# Nanobody substitutions on a helical face of ribosomal protein bS20

This site on small ribosomal subunit protein bS20, from an Alphaproteobacteria bacterium, poses a problem of mixed chemistry. Its helices place alanines, a leucine and a phenylalanine among charged and polar side chains, so a binder must cover nonpolar surface without stranding charges away from water.

Target sequence: MANLLQSKKRIRANARRAEVNKSRKSRIRTFVKNVELALESGNAEEASAALKAAQPELMRGVTKGVMHKKTASRKVSRLAKRVKALSA

Starting nanobody (VHH): EVQLVESGGGLVQAGGSLRLSCAASGFTISGYFMYWYRQAPGKEREWVAAINSGGNTQYADSVKGRFTISRDNSKNTVYLQMNSLKPEDTAVYYCNVYARPGGGPLESYWGQGTQVTVSS

Predicted structure:
């Protein structure tokens, strides 16, 4: 009985962690999409603001292990170049 | 100076509705993404919804279909309509923007928050 209860507790804990990580990934995609939408519309001020909002979300993803550091750095760098080009 | 003031929070039973307001001053919201976040005690601050300058909306998976973000640029105000509220929606709700008043650097601004409590 006790071992079964401990196993059920661990299963529920693992499911909660997986759901949190899925939510973090979905949030990262949304913030990156917001930058891309602003770039496509040509709105330089909105693109700059959206990128500023997205950077900590990407870094949180790296810190929480749901995104590789090099992948996040490349994505930020590529978006930043596009935003800068629109502001120039 | 830039200020964001949230209001409309309160105590509501599960299944109920609330409408939050975020009144902005010191800048014009019309050109910016506006965001809602929430933070329950002992948890990380969590993104809830976003609306861009053109009215396009995005929602966290946990609130899709129940929450609606909107803006009224003439009142310099953003709203969050919360329907079908659940106890897990209990949190302090914050309005957020990245703006550059007076042409300076982009900075993140937050309101003081408004408490939403959903009882079962």
């Amino acid at each position: 009985m006790a071992n079964l209860l401990q196993s059920k507790k661990r299963i529920r804990a693992n499911a909660r962690r997986a759901e949190v990580n899925k939510s973090r990934k979905s949030r990262i995609r949304t913030f990156v999409k917001n930058v891309e939408l602003a770039l496509e519309s040509g709105n330089a001020e909105e693109a700059s603001a959206a990128l500023k909002a997205a950077q900590p979300e990407l870094m949180r993803g790296v810190t929480k292990g749901v995104m590789h550091k090099k992948t996040a750095s490349r994505k930020v760098s590529r978006l930043a170049k596009r935003v800068k080009a629109l502001s120039a | 100076e830039v200020q964001l003031v949230e209001s409309g929070g309160g105590l509501v039973q599960a299944g109920g509705s609330l409408r939050l307001s975020c009144a902005a001053s010191g800048f014009t919201i019309s050109g910016y993404f506006m965001y809602w976040y929430r933070q329950a005690p002992g948890k990380e601050r969590e993104w809830v919804a976003a609306i861009n300058s053109g009215g396009n909306t995005q929602y966290a998976d946990s609130v899709k279909g129940r929450f609606t973000i909107s803006r009224d640029n003439s009142k310099n105000t953003v709203y969050l309509q919360m329907n079908s509220l659940k106890p897990e929606d209990t949190a302090v709700y914050y309005c957020n923007v990245y703006a550059r008043p007076g042409g300076g650097p982009l900075e993140s601004y937050w309101g003081q928050g408004t408490q939403v409590t959903v009882s079962s």

All structures and binding effects here are computed, and none is measured. Numbering runs sequentially along each chain and follows no antibody scheme. Each trial makes substitutions in the template, meaning the best binder so far.

## Tyr32→Lys + Ala99→Leu

In CDR1, Tyr32 rests against target Glu45 and hydrogen-bonds to it, while Ala99 in CDR3 has no stable contact. Swap in Lys and Leu, and the binder is predicted to end up far weaker. No reliable binding geometry emerges, so contacts cannot explain the loss.

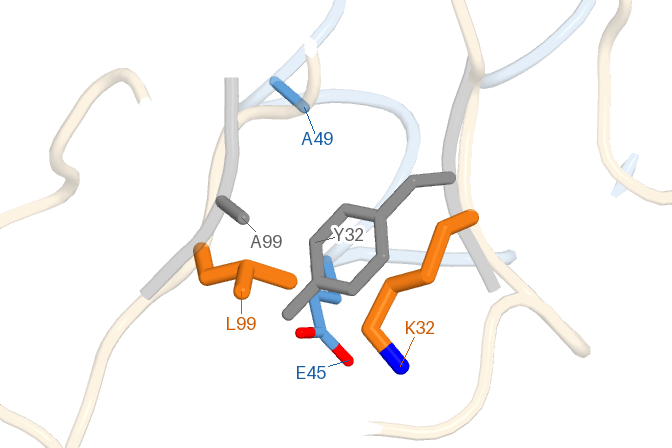
Tyr32→Lys + Ala99→Leu near target Glu45 and Ala49, with old side chains gray, new ones orange and target residues blue. In every panel, a dashed line is a polar contact in that particular model; the text follows the consensus of the predictions, so the two can differ.

## Tyr32→Glu + Ala50→Asn

Tyr32 contacts target Glu45, and the binder's Ala50 in CDR2 grazes target Asn34. Predicted binding with this pair holds, and the template stays. Glu32 leaves the interface, while Asn50 hydrogen-bonds to Asn34, so a gain may offset a loss.

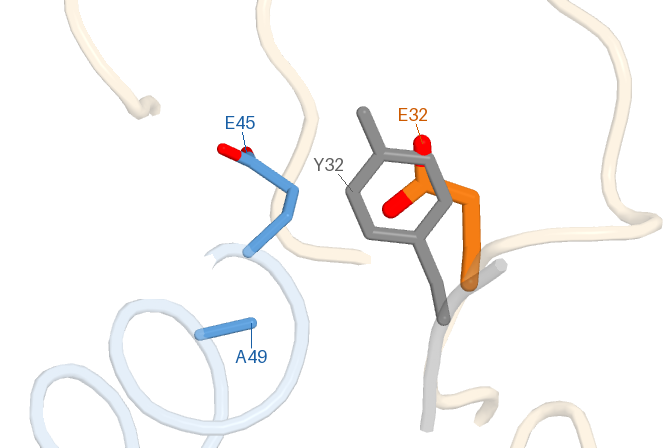
Tyr32→Glu near target Glu45 and Ala49.

## Tyr98→Ala + Arg100→Tyr

In CDR3, Tyr98 covers target Ala49, Lys52 and Ala53, and Arg100 forms a salt bridge with target Glu45. If this pair is tested, it should come out far behind the template. The variant cannot be placed with confidence, plausibly because a broad nonpolar contact and a charge pair disappear together.

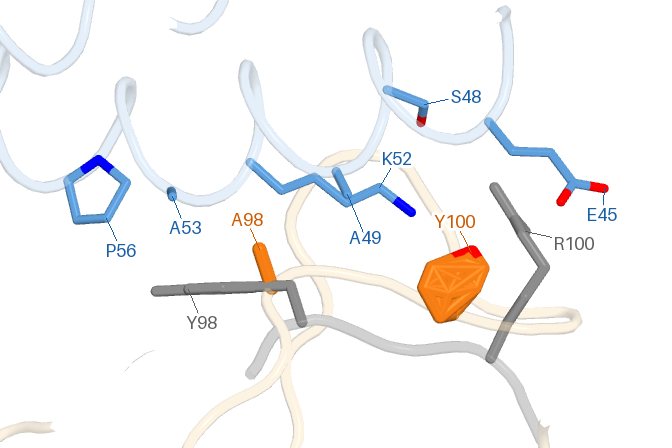
Tyr98→Ala + Arg100→Tyr near target Glu45, Ala49, Lys52 and Ala53.

## Tyr32→Lys + Ser53→Asn

Tyr32 and CDR2's Ser53 hydrogen-bond to target Glu45 and Glu46, respectively. Provided both substitutions are present, the binder's hold is expected to loosen greatly. Its position is uncertain, leaving the cause open, although nearby glutamates evidently do not guarantee that a lysine helps.

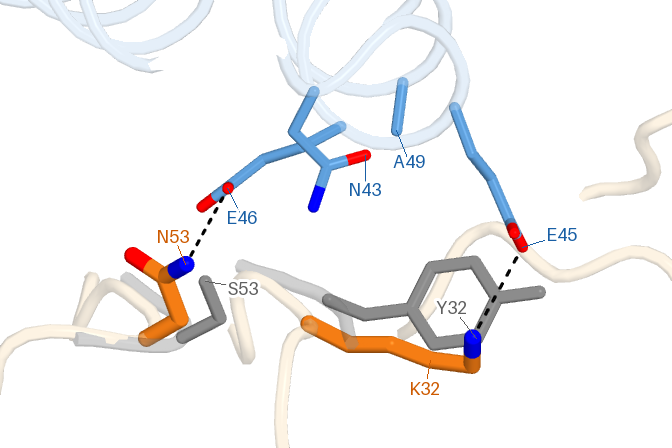
Tyr32→Lys + Ser53→Asn near target Asn43, Glu45 and Glu46.

## Phe33→Leu + Asn52→Leu

Phe33 in CDR1 lies against target Asn34, Glu46 and Ala50, while Asn52 in CDR2 just reaches Glu46. For this pair, predicted binding is higher, and the variant becomes the template.

Leu33 keeps the ring's partners and adds a backbone hydrogen bond to Glu46. Leu52 spreads across target Asn34, Leu37, Ala38 and Glu46. Binder Gly31 and Ser53 gain hydrogen bonds to target Asn43, although binder Tyr32 loses its hydrogen bond and binder Glu44 its salt bridge to target Lys64. Better nonpolar coverage probably helps, but neither leucine is tested alone.

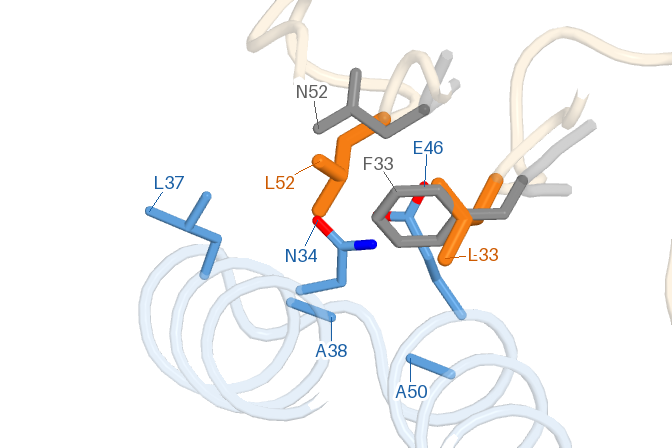
Phe33→Leu + Asn52→Leu near target Asn34, Leu37, Ala38, Glu46 and Ala50.

## Tyr32→His + Leu33→Asp

Tyr32 leans on target Glu45, and Leu33 sits among target Asn34, Glu46 and Ala50. With these substitutions, the modelled hold loosens sharply. No dependable pose results; a carboxylate at position 33 may be repelled by Glu46 and costly to bury.

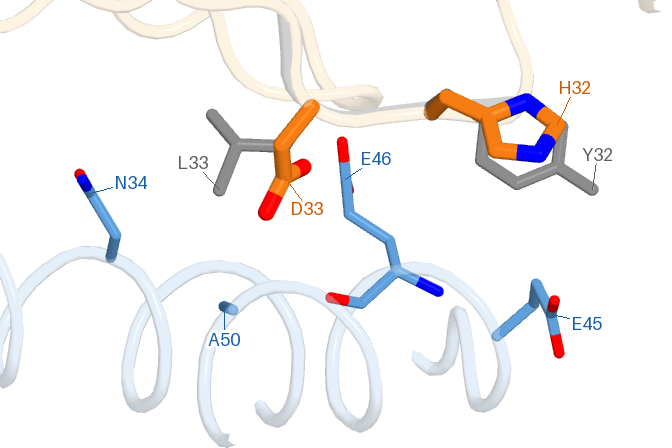
Tyr32→His + Leu33→Asp, laid onto the template's pose, near target Asn34, Glu45, Glu46 and Ala50.

## Leu33→Lys + Tyr35→Val + Gln58→Ser

Leu33 meets target Asn34, Glu46 and Ala50, Tyr35 in CDR1 covers target Phe31 and Ala53, and Gln58 in CDR2 touches target Thr30. Swap in all three, and the binder ends up much weaker in the prediction. Its placement is unresolved, but burying a charge while shortening neighbouring side chains could undermine the central contact.

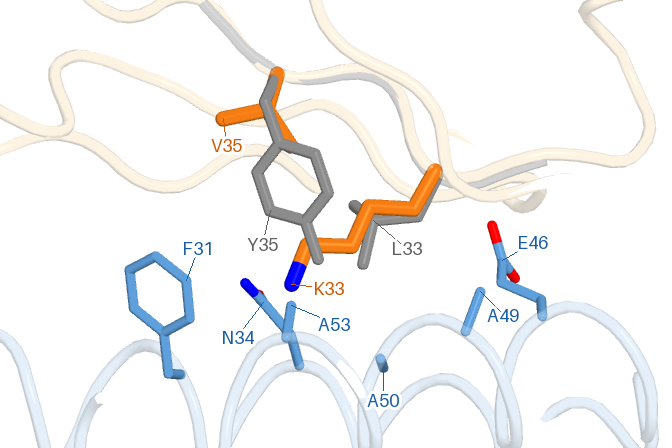
Leu33→Lys + Tyr35→Val, laid onto the template's pose, near target Phe31, Asn34, Glu46 and Ala53.

## Tyr98→Trp + Pro101→Val

Tyr98 lies over target Ala49, Lys52 and Ala53, while Pro101 in CDR3 has no lasting contact. Computed binding with this pair improves, and both substitutions enter the template.

Trp98 keeps the same partners, and Val101 stays off the target. Binder Tyr32 regains its hydrogen bond, while binder Leu52 and Asn56 lose contact with target Asn34 and Leu37, respectively. The larger indole plausibly covers the small alanines and the lysine's hydrocarbon stem better, though removing proline may also alter the loop.

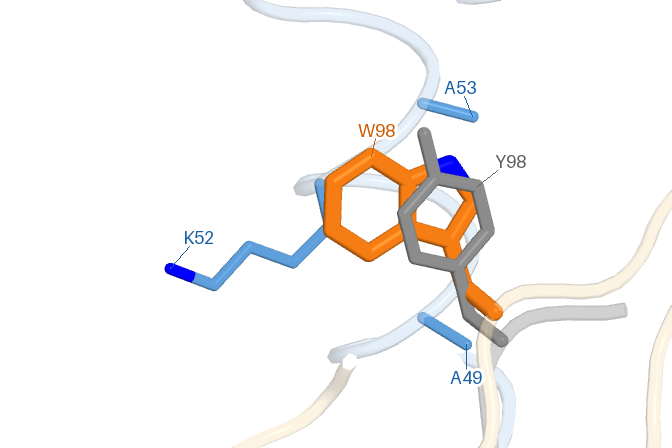
Tyr98→Trp near target Ala49, Lys52 and Ala53.

## Tyr32→Lys + Tyr35→Leu + Trp98→Val

Tyr32 bonds to target Glu45, Tyr35 meets target Phe31 and Ala53, and Trp98 covers target Ala49, Lys52 and Ala53. If this combination is tested, it should come out far behind the template. Both Leu35 and Val98 lose Ala53, Lys32 only skims the glutamates, and binder Arg100 loses its salt bridge. The aliphatic replacements seem too short to do the rings' work.

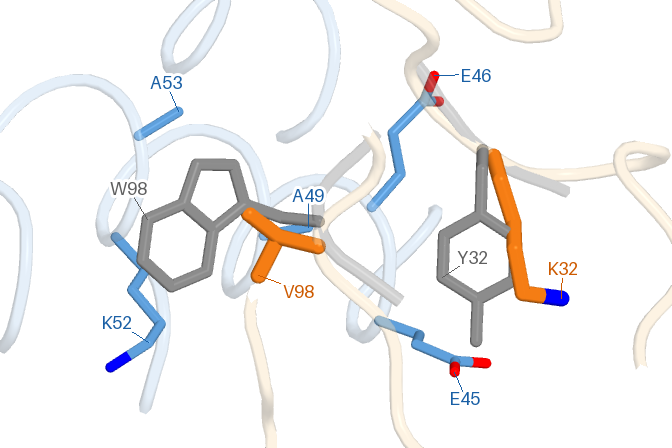
Tyr32→Lys + Trp98→Val near target Glu45, Glu46, Ala49, Lys52 and Ala53.

## Tyr35→Arg + Gln58→Ser

Tyr35 spans target Phe31 and Ala53, and Gln58 rests on target Thr30. Provided both substitutions are present, the predicted hold will loosen considerably. Arg35 retains only Phe31, Ser58 makes marginal contact, and binder Tyr32 loses its hydrogen bond. A charged group probably suits this nonpolar patch poorly, though the shorter serine may share the blame.

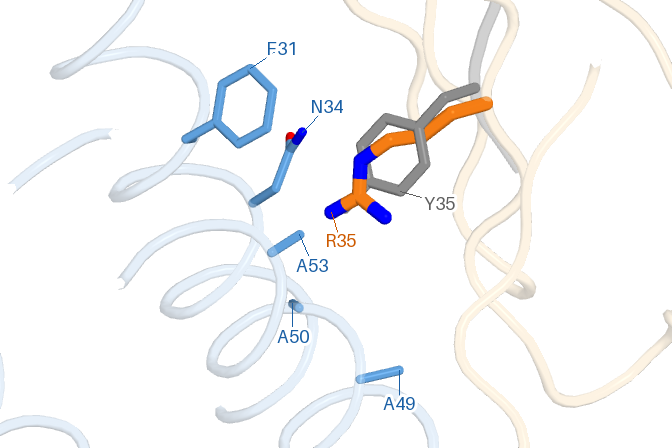
Tyr35→Arg near target Phe31, Asn34 and Ala53.

## Leu33→Phe + Trp98→Tyr

These substitutions restore starting residues where Leu33 touches target Asn34, Glu46 and Ala50, and Trp98 touches target Ala49, Lys52 and Ala53. For this pair, computed binding is much lower. Both side chains keep their partners, but the backbone hydrogen bonds at binder positions 31 and 33 vanish, and binder Tyr32 leaves target Glu45. This suggests that side-chain shape affects how CDR1 seats.

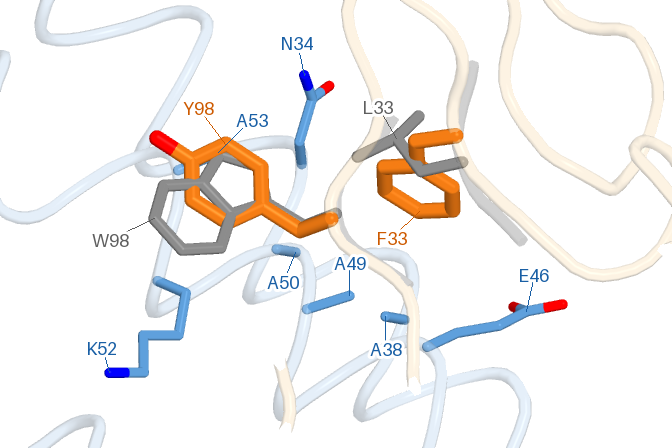
Leu33→Phe + Trp98→Tyr near target Asn34, Glu46, Ala49, Ala50, Lys52 and Ala53.

## Gly31→Leu + Asn56→Asp + Arg100→Gly

Gly31 in CDR1 has a backbone hydrogen bond to target Asn43, Asn56 in CDR2 brushes target Leu37, and Arg100 pairs with target Glu45. With these substitutions, the predicted hold loosens markedly.

Leu31 loses the Asn43 bond, Asp56 remains peripheral, and Gly100 offers a backbone hydrogen bond in place of the salt bridge. Binder Leu33 and Leu52 also lose interactions with target Glu46. Making the binder more negative near these glutamates probably contributes.

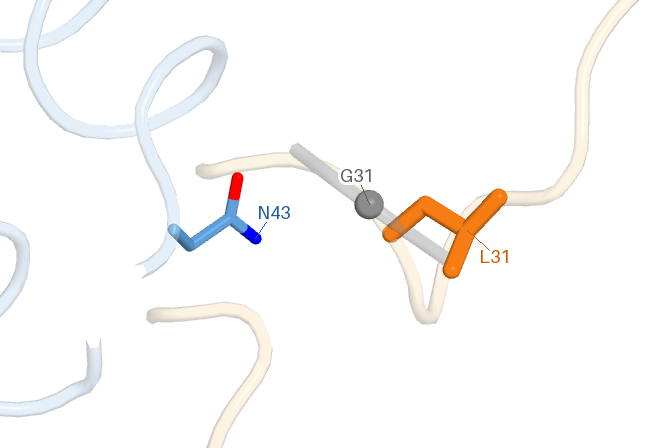
Gly31→Leu near target Asn43.

## Ile29→Phe + Gly31→Arg + Gly54→Leu

Gly31 bonds to target Asn43, while Ile29 in CDR1 and Gly54 in CDR2 have no persistent contacts. Swap in all three, and the binder is predicted to end up stronger, making this the template.

Arg31 preserves the backbone bond and reaches target Glu45, Leu54 grazes target Ser41, and Phe29 stays out of contact. Binder Tyr32 and Leu33 now meet target Ala49, while binder Ser53 loses its Asn43 bond. Arginine may complement the acidic patch even without a salt bridge, or the substitutions may jointly reshape the loops.

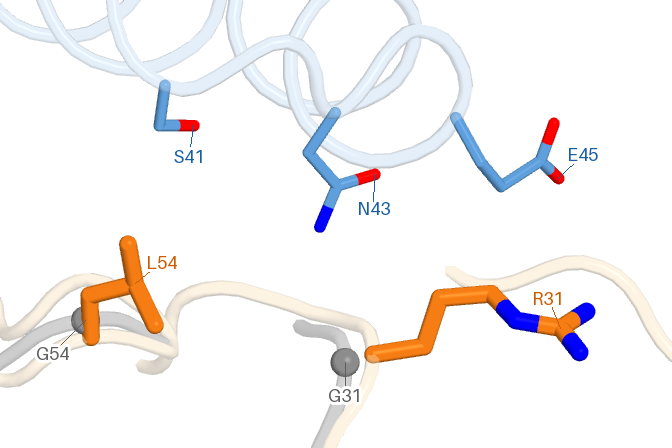
Gly31→Arg + Gly54→Leu near target Ser41, Asn43 and Glu45.

## Gln58→His + Trp98→Tyr

Gln58 touches target Thr30, and Trp98 covers target Ala49, Lys52 and Ala53. Modelled binding with this pair worsens. Those contacts persist and His58 adds a hydrogen bond to target Asn34, but binder Glu44 loses its salt bridge to target Arg24. That loss or the smaller ring at position 98 may outweigh the new bond.

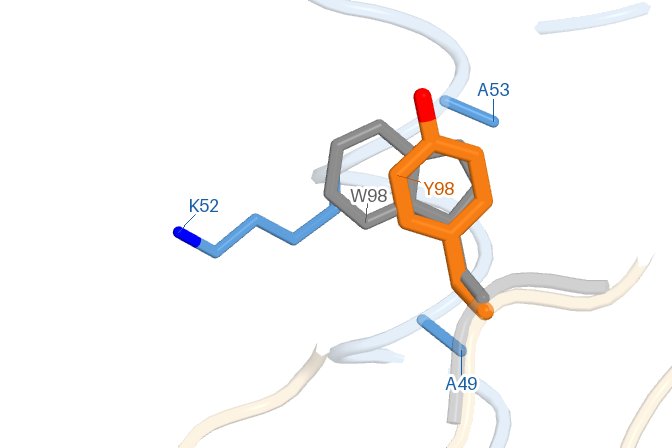
Trp98→Tyr near target Ala49, Lys52 and Ala53.

## Leu33→Phe + Gln58→Leu + Trp98→Tyr

Leu33 contacts target Asn34, Glu46, Ala49 and Ala50, Gln58 meets target Thr30, and Trp98 covers the patch around target Lys52. If this set is tested, it should trail the template by a wide margin.

Phe33 keeps only Glu46 and Ala50 and lacks the backbone bond. Leu58 moves to target Lys33, Asn34 and Leu37, while Tyr98 retains the patch. The new leucine contacts apparently cannot offset a poorer fit elsewhere.

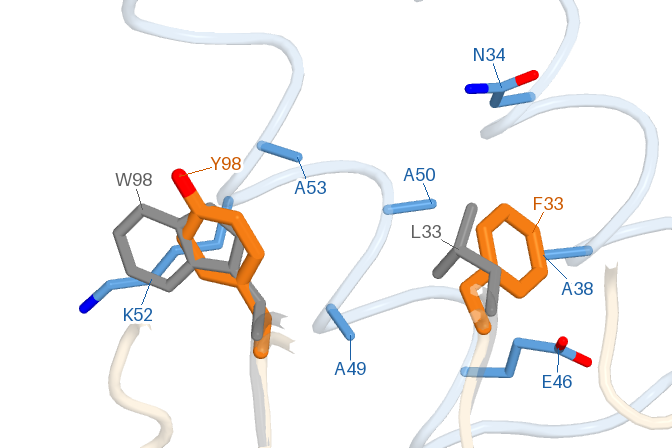
Leu33→Phe + Trp98→Tyr near target Asn34, Glu46, Ala49, Ala50, Lys52 and Ala53.

## Gln58→Lys + Trp98→Ala

Gln58 sits against target Thr30, and Trp98 against target Ala49, Lys52 and Ala53. Provided both substitutions are present, the hold is expected to loosen greatly. Neither replacement keeps a stable contact, the binder shifts, and its Glu44 parts from target Arg24. A methyl group probably cannot anchor CDR3 as a ring does.

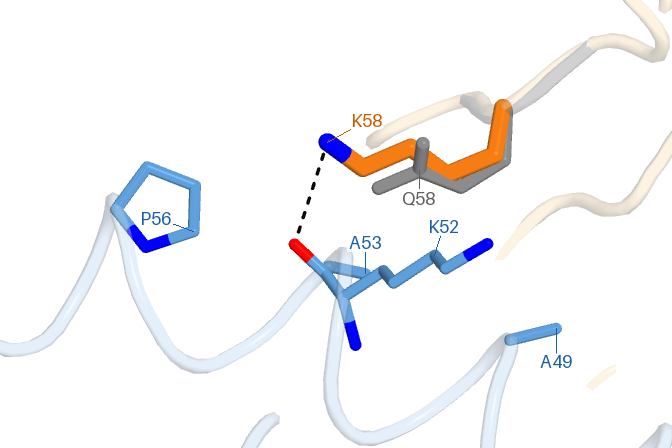
Gln58→Lys, with the template laid onto the new pose and target Ala49, Lys52, Ala53 and Pro56 drawn.

## The resulting design

The best design carries Ile29→Phe + Gly31→Arg + Phe33→Leu + Asn52→Leu + Gly54→Leu + Tyr98→Trp + Pro101→Val. It is predicted to bind far better than the starting nanobody, with a confidently modelled interface.

Final sequence: EVQLVESGGGLVQAGGSLRLSCAASGFTFSRYLMYWYRQAPGKEREWVAAILSLGNTQYADSVKGRFTISRDNSKNTVYLQMNSLKPEDTAVYYCNVWARVGGGPLESYWGQGTQVTVSS

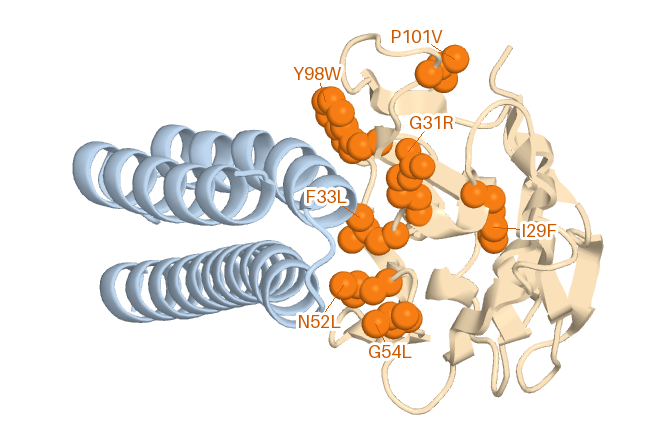
The final complex, with the target pale blue, the binder pale orange and side chains that differ from the start as orange spheres.

## What this target wants from a binder

The predictions favor aromatic coverage of the target's alanine-rich helix: Trp98 over target Ala49, Lys52 and Ala53, and Tyr35 across target Phe31 and Ala53. Leucines suit binder positions 33 and 52, around target Glu46. In the framework, Trp47 covers target Arg27, Thr30 and Phe31, and Glu44 pairs with target Arg24, though neither is varied.

Around target Asn43, Glu45 and Glu46, the favored arrangement combines positive charge and hydrogen bonding through binder Arg31, Tyr32, Ser53 and Arg100.

The predictions disfavor variants with small residues at binder position 98, charge at 33 or 35, short aliphatic residues at 35, lysine at 32, a return to Phe33 or Tyr98, or loss of Arg100. Because every trial combines substitutions, these preferences are firmer for the combinations than for any single position.